Client: How can a minibinder grip a site that combines a strand's exposed backbone with a helix bearing small side chains among charged ones? My target is a DUF4440 domain-containing protein from Rhodobacterales.

Target sequence: MDRLLTEVLAEETQVWEALVKGDTEAYQTALAEEFEGVYPDGVFGRETQLAVLEDGPTIDDYALASARVRPIGADHAMLIYHARYRRAGQVAWEAMRVTSLWRRRRGGWVNVFSQDTPEGAPVP

Starting binder: DDDDDYEADVIGVFSDKEDGDERYLLIRFYNKKEPEPEYKYKLFKLNKKGKFELVKELEEYELEQ

The two are predicted to dock like this:
Amino acid sequence: MDRLLTEVLAEETQVWEALVKGDTEAYQTALAEEFEGVYPDGVFGRETQLAVLEDGPTIDDYALASARVRPIGADHAMLIYHARYRRAGQVAWEAMRVTSLWRRRRGGWVNVFSQDTPEGAPVP
Amino acid sequence: DDDDDYEADVIGVFSDKEDGDERYLLIRFYNKKEPEPEYKYKLFKLNKKGKFELVKELEEYELEQ
């Protein structure tokens, strides 16, 4: 019900906070060893994603909305939501739909899959 | 089935004090099939292991202070 949705969304928000802070330890704690992400420029694993923080924070600000969750089997939850965000050092806001798959573990959740679907063409 | 009717928004992440380490997350959720949904809120606190733990549940009127 609403407990699964809000619990998983809180886990997802922790990831966004790690990107805002450049917190490599928090980011690596959230990602499963088998993590894969699908992005416009490719499919990347855990090590590649952790490397994005080598030069510091990647996100300046964000807003997550319209999140919904679907339990997948006994141990997984698929979170789908709308993200508005501003990349570090940028003035323009971008938007995307995100699908994230989380796996239950002792003491919380780990992110095993994520996919970003950018919203249409940007406007000037 | 019934979980598909709910959506949630992150209202914000904030600190209780200007220089404190204590971080909070406020999430609002609602039944999207209702024409005038009742918003409900959950407040989480960031623990020392980097996890948000639920602290309390709030109604909208409890936020207007």
């Amino acid at each position: 019900m609403d407990r699964l949705l809000t619990e998983v969304l809180a886990e997802e928000t922790q990831v966004w906070e790690a990107l805002v802070k450049g917190d490599t330890e928090a980011y690596q704690t959230a990602l499963a060893e088998e993590f894969e992400g699908v992005y416009p420029d490719g499919v990347f694993g855990r090590e590649t994603q952790l490397a994005v923080l080598e030069d510091g924070p990647t996100i300046d600000d964000y807003a997550l909305a319209s999140a919904r969750v679907r339990p997948i089997g006994a141990d997984h939850a698929m979170l789908i939501y709308h993200a508005r965000y501003r990349r570090a050092g940028q003035v323009a806001w971008e938007a995307m739909r995100v699908t994230s798959l989380w796996r239950r573990r002792r003491g919380g959740w780990v992110n095993v899959f994520s996919q970003d679907t950018p919203e249409g063409a940007p406007v000037p | 089935d019934d979980d598909d009717d709910y959506e949630a928004d992150v209202i914000g992440v904030f600190s209780d004090k200007e220089d404190g380490d204590e971080r909070y997350l406020l999430i609002r959720f609602y039944n999207k099939k209702e024409p005038e949904p009742e918003y409900k809120y959950k407040l989480f606190k960031l623990n020392k292991k980097g996890k948000f733990e639920l602290v309390k549940e709030l109604e909208e009127y409890e936020l207007e202070q």

Consultant: It has to satisfy polar groups while covering nonpolar surface. The binder's first strand pairs with target L64, S66 and A67 through the backbones of A8 and V10, and its sheet lies across the target's first helix. All structures and binding outcomes here are predictions, with no measurements behind them. I label the target's residues as such; the rest are the binder's.

Client: What do L46M and K51N do?

Consultant: Predicted binding is reduced. On the fourth strand, N51 loses lysine's salt bridge to target E11, while position 46 stays marginal. The lost charge pair is a plausible cause, though the substitutions are not separated.

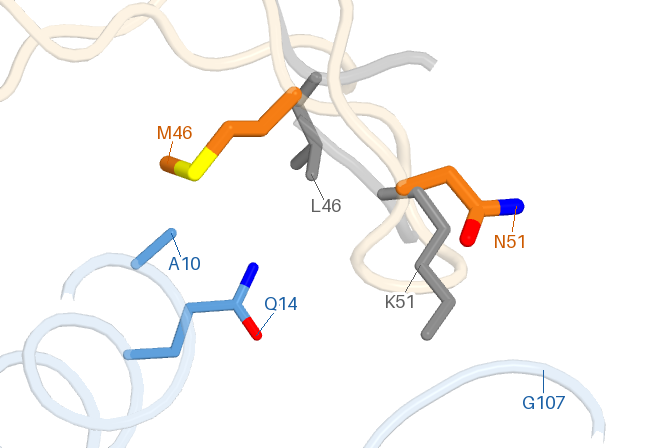
L46M and K51N near target A10, Q14 and G107, with old side chains gray, new ones orange and target residues blue. Here and below, any dashes link polar atoms that lie close in one sampled model; only those that persist from model to model count as bonds in the text.

Client: And R23K with L25K, on the second strand?

Consultant: This variant ranks far worse than the start. R23's salt bridge to target E17 disappears. K25 takes it over and hydrogen-bonds to target Y62, but abandons leucine's contact with target A10 and T13. The new polar bonds apparently cannot repay those losses.

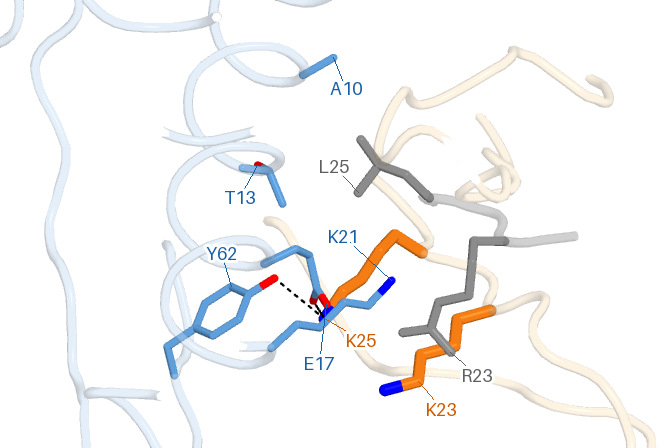
R23K and L25K with target A10, T13, E17, K21 and Y62.

Client: What about A8G and F44L?

Consultant: Predicted binding is weaker, and the binder sits differently. Position 8 loses its strand pairing and its contact with target L5; position 44 leaves target T6 and A10. Glycine's flexibility or the missing ring could be responsible.

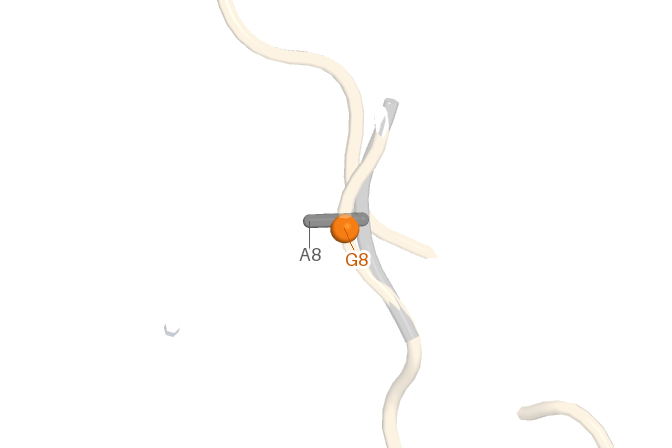
A8G, with the old binder overlaid on the new pose.

Client: How does L54F fare?

Consultant: Predicted binding is improved, making this the current lead. Neither residue at this fourth-strand position touches the target consistently, so the contacts do not explain the gain.

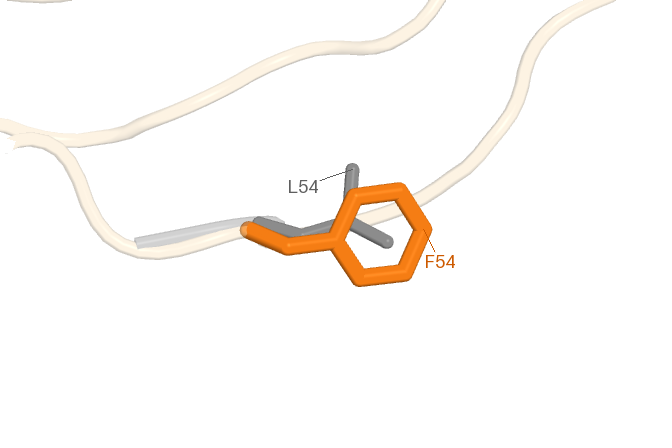
L54F, with no target residue close enough to show.

Client: Suppose we add E7R and A8F.

Consultant: The model makes that much less likely to bind. In an altered pose, position 7 leaves target S66, and F8 meets target D2 instead of pairing with the strand. A ring may not fit where alanine nestles against target L5, although the charge reversal could also matter.

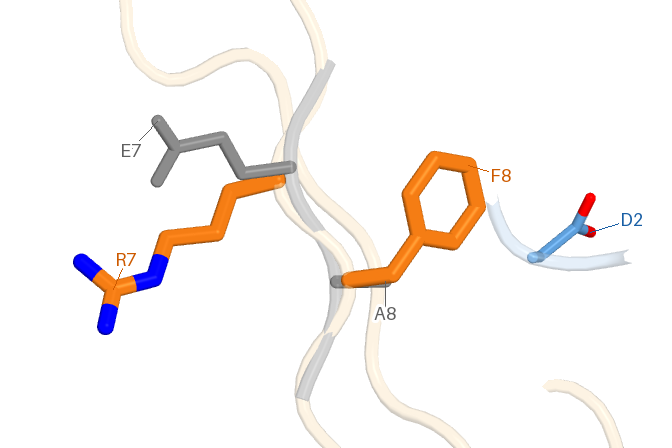
E7R and A8F with target D2.

Client: What about K32R, in a loop?

Consultant: Predicted binding is essentially unchanged, so K32 stays. Arginine adds contact with target R68, as does E7, but two positive charges remain close together.

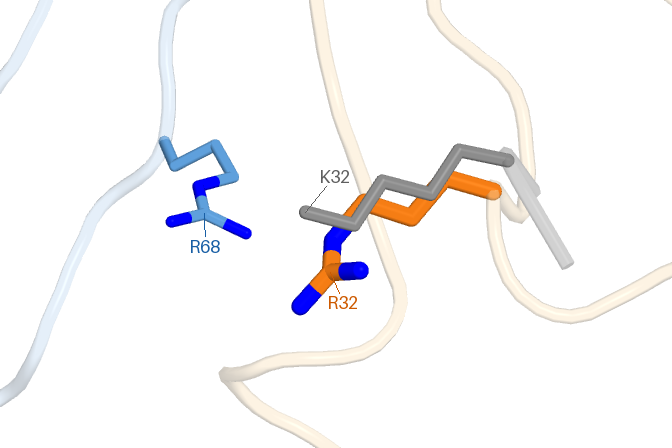
K32R beside target R68.

Client: And D9I, F29Y and F44L together?

Consultant: They are expected to reduce affinity greatly. The binder shifts and all three positions disengage, losing D9's hydrogen bond to the backbone of target S66 and both phenylalanines' contacts around target T6. No single substitution can be blamed.

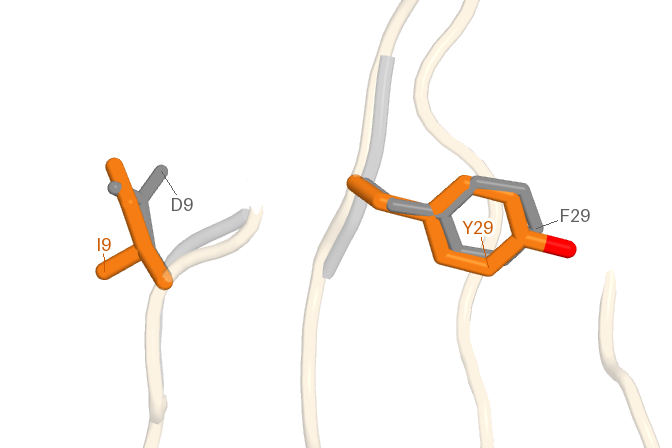
D9I and F29Y, with the old binder overlaid on the new pose.

Client: What happens with E7Q, F44Y and L46Y?

Consultant: The variant ranks worse. Q7 still touches target S66, Y46 reaches target Q14, and Y44 hydrogen-bonds to target T6. However, both position 44 and I27 lose target A10, suggesting that an extra hydrogen bond need not compensate for disturbed nonpolar packing.

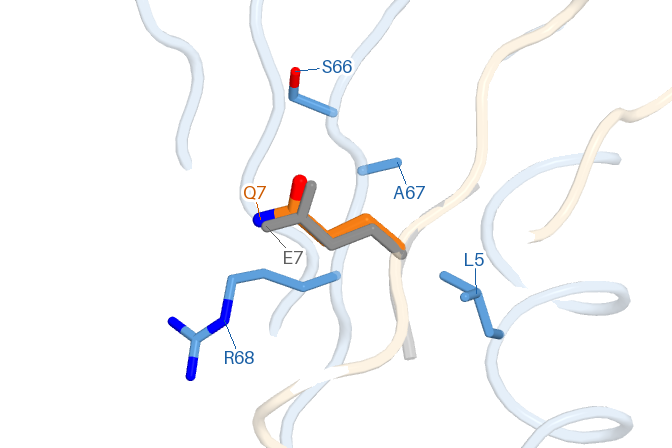
E7Q with target L5, S66, A67 and R68.

Client: How about V13K and L25Y?

Consultant: Predicted binding is reduced. K13 trades valine's contact with target E17 for a salt bridge to target D61. Y25 hydrogen-bonds to target E17 but leaves target A10, while V10 loses target L9. Again, polar gains seem to come at the expense of fit.

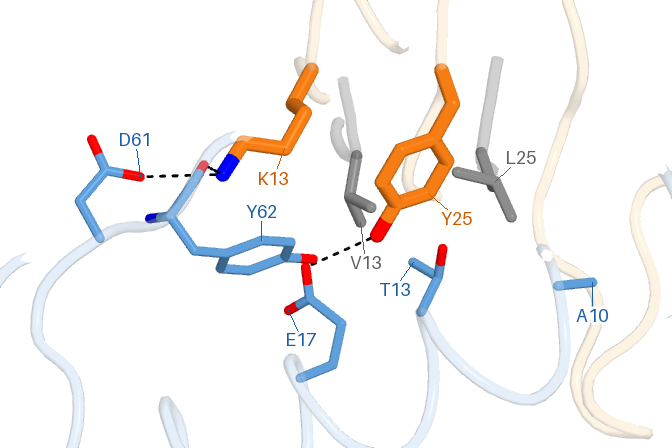
V13K and L25Y with target A10, T13, E17, D61 and Y62.

Client: And L25M with K32D?

Consultant: Predicted binding is far weaker. M25 retains target A10 and T13, and D32 removes a positive charge near target R68, which now pairs with E7. That looks favorable, so the contacts explain little, though I27 does lose target T6 and A10.

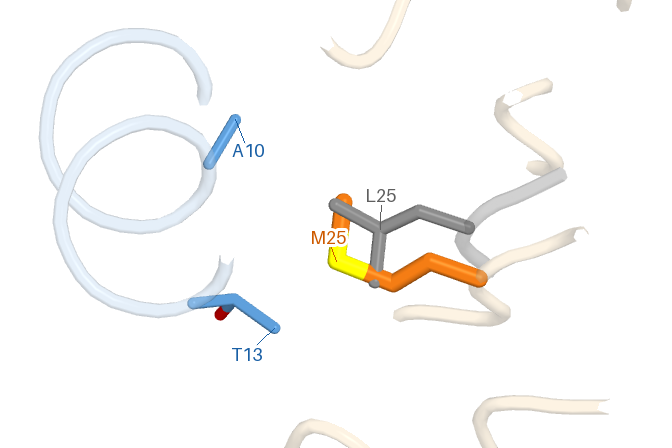
L25M against target A10 and T13.

Client: What do G20P and K42R give?

Consultant: A variant that ranks much worse and adopts another pose. On the third strand, R42 keeps the salt bridge to target D2 but loses lysine's hydrogen bond and packing with target T6. Loop position 20 has no stable target contact either way. Arginine's bulk or proline's rigidity might be at fault.

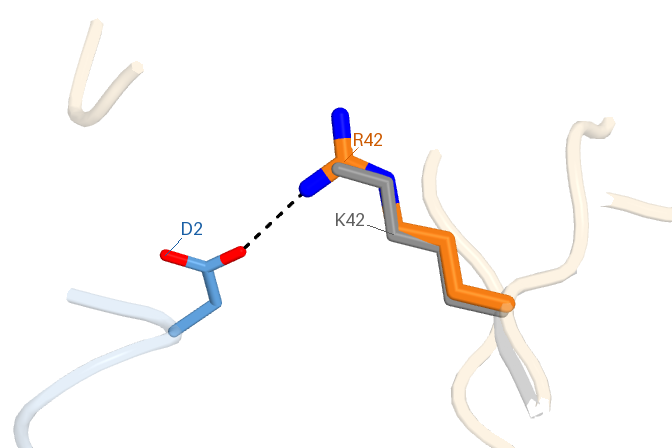
K42R with target D2.

Client: What about D4E and F52W?

Consultant: These are expected to enhance affinity, and both join F54 in the current lead. The longer E4 reaches from its loop to form a salt bridge with target R70. Where phenylalanine only rested against target Q14, tryptophan hydrogen-bonds to it and covers target A10, as suits a broad ring with an NH donor. Either substitution could supply the gain.

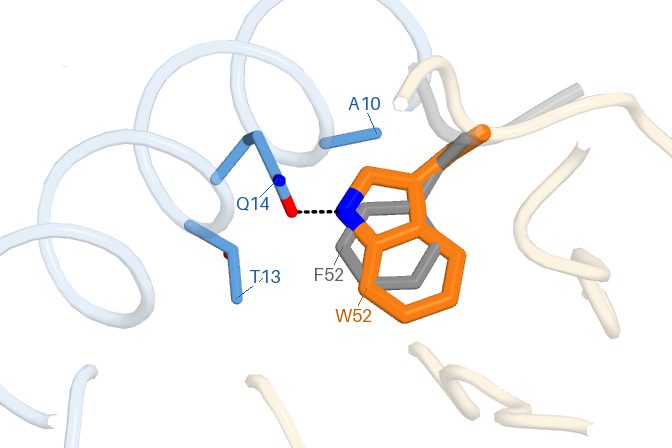
F52W with target A10, T13 and Q14.

Client: And G20P, K42A and F54Y on that background?

Consultant: Predicted binding is stronger, so all three enter the current lead. A42 still touches target T6, despite giving up lysine's hydrogen bond there and its salt bridge to target D2. Y54 meets target R3, P20 stays off the interface, and E4 loses its salt bridge. Those charge pairs appear dispensable here. Proline's presence also casts suspicion on arginine in the G20P, K42R variant, though the backgrounds differ.

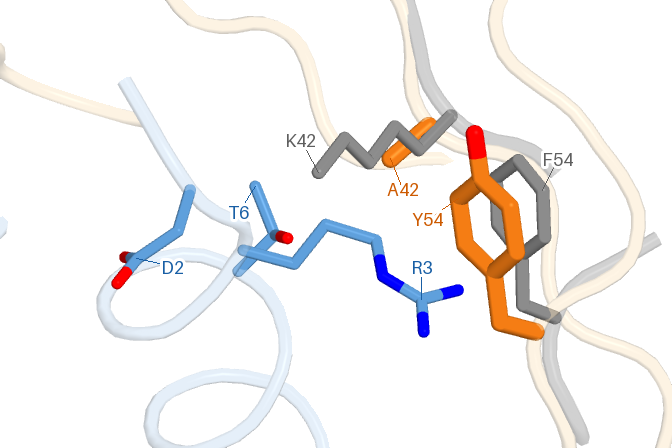
K42A and F54Y with target D2, R3 and T6.

Client: How do A8F and F44L behave together?

Consultant: Predicted binding is sharply reduced. F8 touches target M1 instead of pairing with the strand, L44 loses the helix, and I27 leaves target T6 and A10. Every variant changing A8 or F44 ranks worse, although none isolates either position.

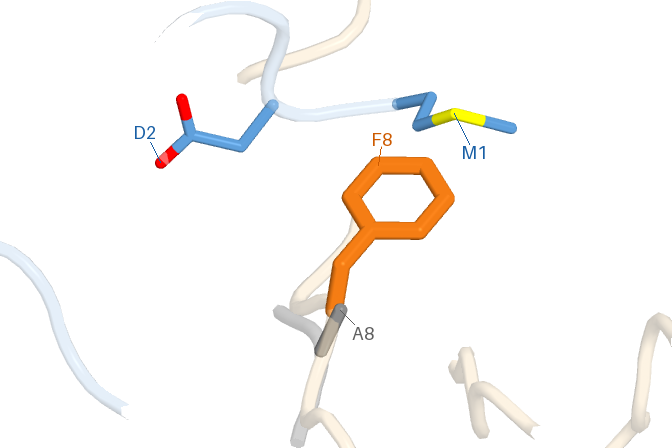
A8F with target M1 and D2.

Client: What of K32Q and Y54F?

Consultant: The variant ranks about level, and the current lead stays. Q32 only grazes target R68, removing the like-charge pairing, and F54 touches target R3 as tyrosine does. Unless the effects cancel, neither that repulsion nor the hydroxyl seems important.

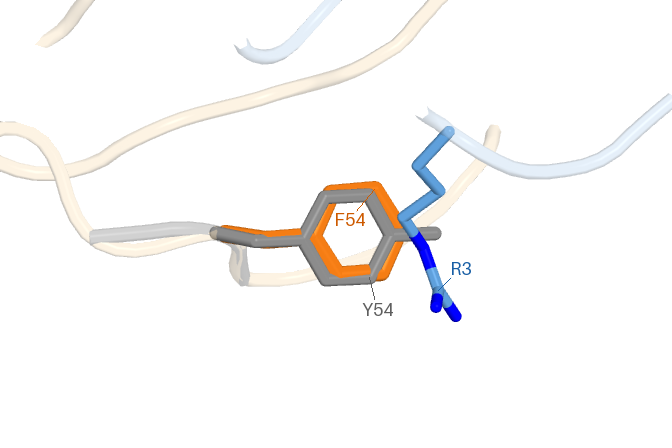
Y54F beside target R3.

Client: And Y6V, on the first strand?

Consultant: By the model, it is less likely to bind. Tyrosine lies against target M1, whereas valine only brushes nearby residues. F29 also loses target M1, and E4 loses target R70. The large ring probably helps seat this end of the interface.

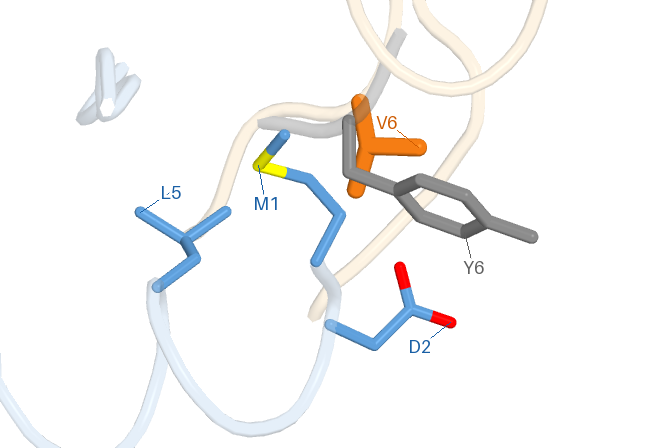
Y6V with target M1, D2 and L5.

Client: What does V13I do?

Consultant: Predicted binding is about the same, so valine stays. Both branched side chains rest against target E17, and the extra carbon finds no new partner.

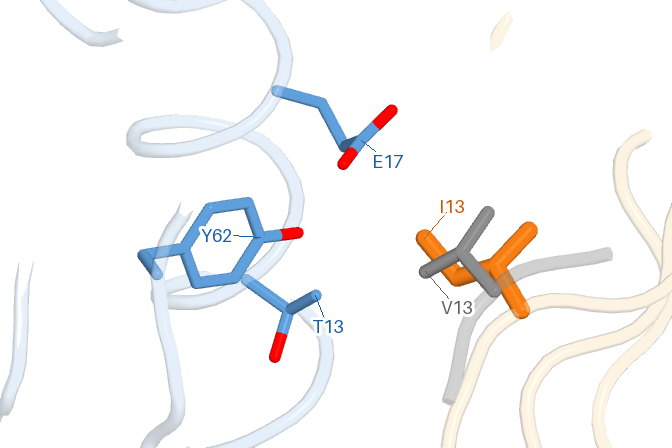
V13I with target T13, E17 and Y62.

Client: How about L25H?

Consultant: A large drop in affinity is expected. Histidine touches target A10 and T13 just as leucine does, so contacts alone do not explain it. Its flat, polar ring may be costly to bury against their methyl groups. Alongside the lysine, tyrosine and methionine variants, this suggests that leucine's shape matters as well as its hydrophobicity.

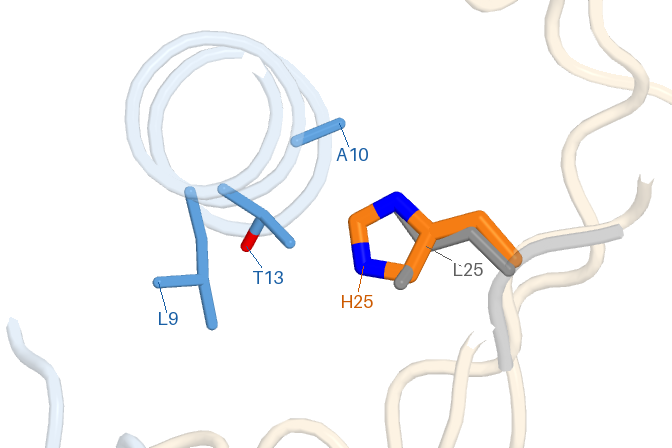
L25H with target L9, A10 and T13.

Client: And E34I?

Consultant: It leaves predicted binding roughly unchanged and is not kept. This loop position makes no lasting target contact with either side chain.

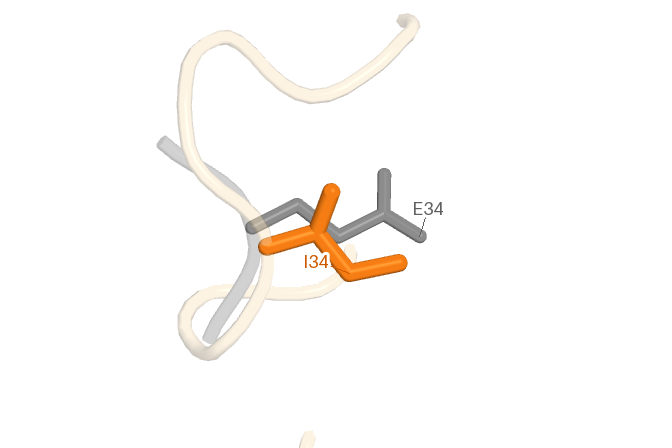
E34I, with no target residue close enough to show.

Client: Which design ranks best overall?

Consultant: The current lead, carrying D4E, G20P, K42A, F52W and L54Y relative to the start. Its predicted binding is far stronger, and its interface is modelled with confidence.

Final sequence: DDDEDYEADVIGVFSDKEDPDERYLLIRFYNKKEPEPEYKYALFKLNKKGKWEYVKELEEYELEQ

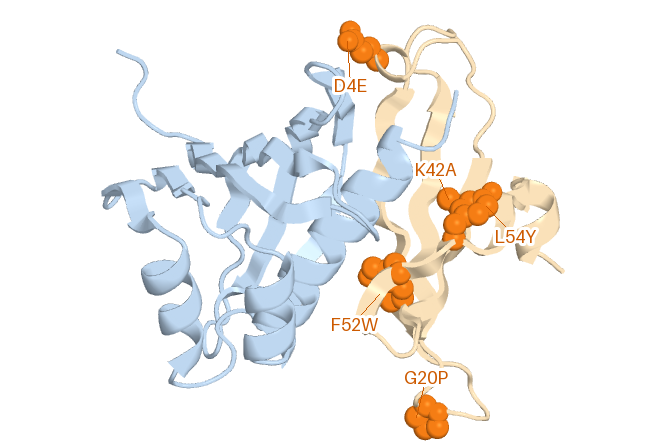
The final complex, with the target pale blue, the binder pale orange and side chains that differ from the start as orange spheres.

Client: So what does this target want from a binder?

Consultant: The predictions favor strand pairing through a small A8 and a nonpolar V10, with D9 hydrogen-bonding to the target's backbone. Beside that, they favor hydrophobic L25, I27, F29 and F44 over the helix face formed by target T6, L9, A10 and T13. Aromatics suit the rim: Y6 at target M1, W52 at target A10 and Q14, and tyrosine or phenylalanine at position 54 near target R3. R23 and K51 supply positive partners for target E17 and E11, while alanine suffices at position 42.

They disfavor glycine or bulk at position 8, leucine or tyrosine at 44, valine at 6, and replacing L25, though much of that evidence comes from combined substitutions. Above all, they argue against adding polar bonds at the cost of strand pairing or close packing on the helix.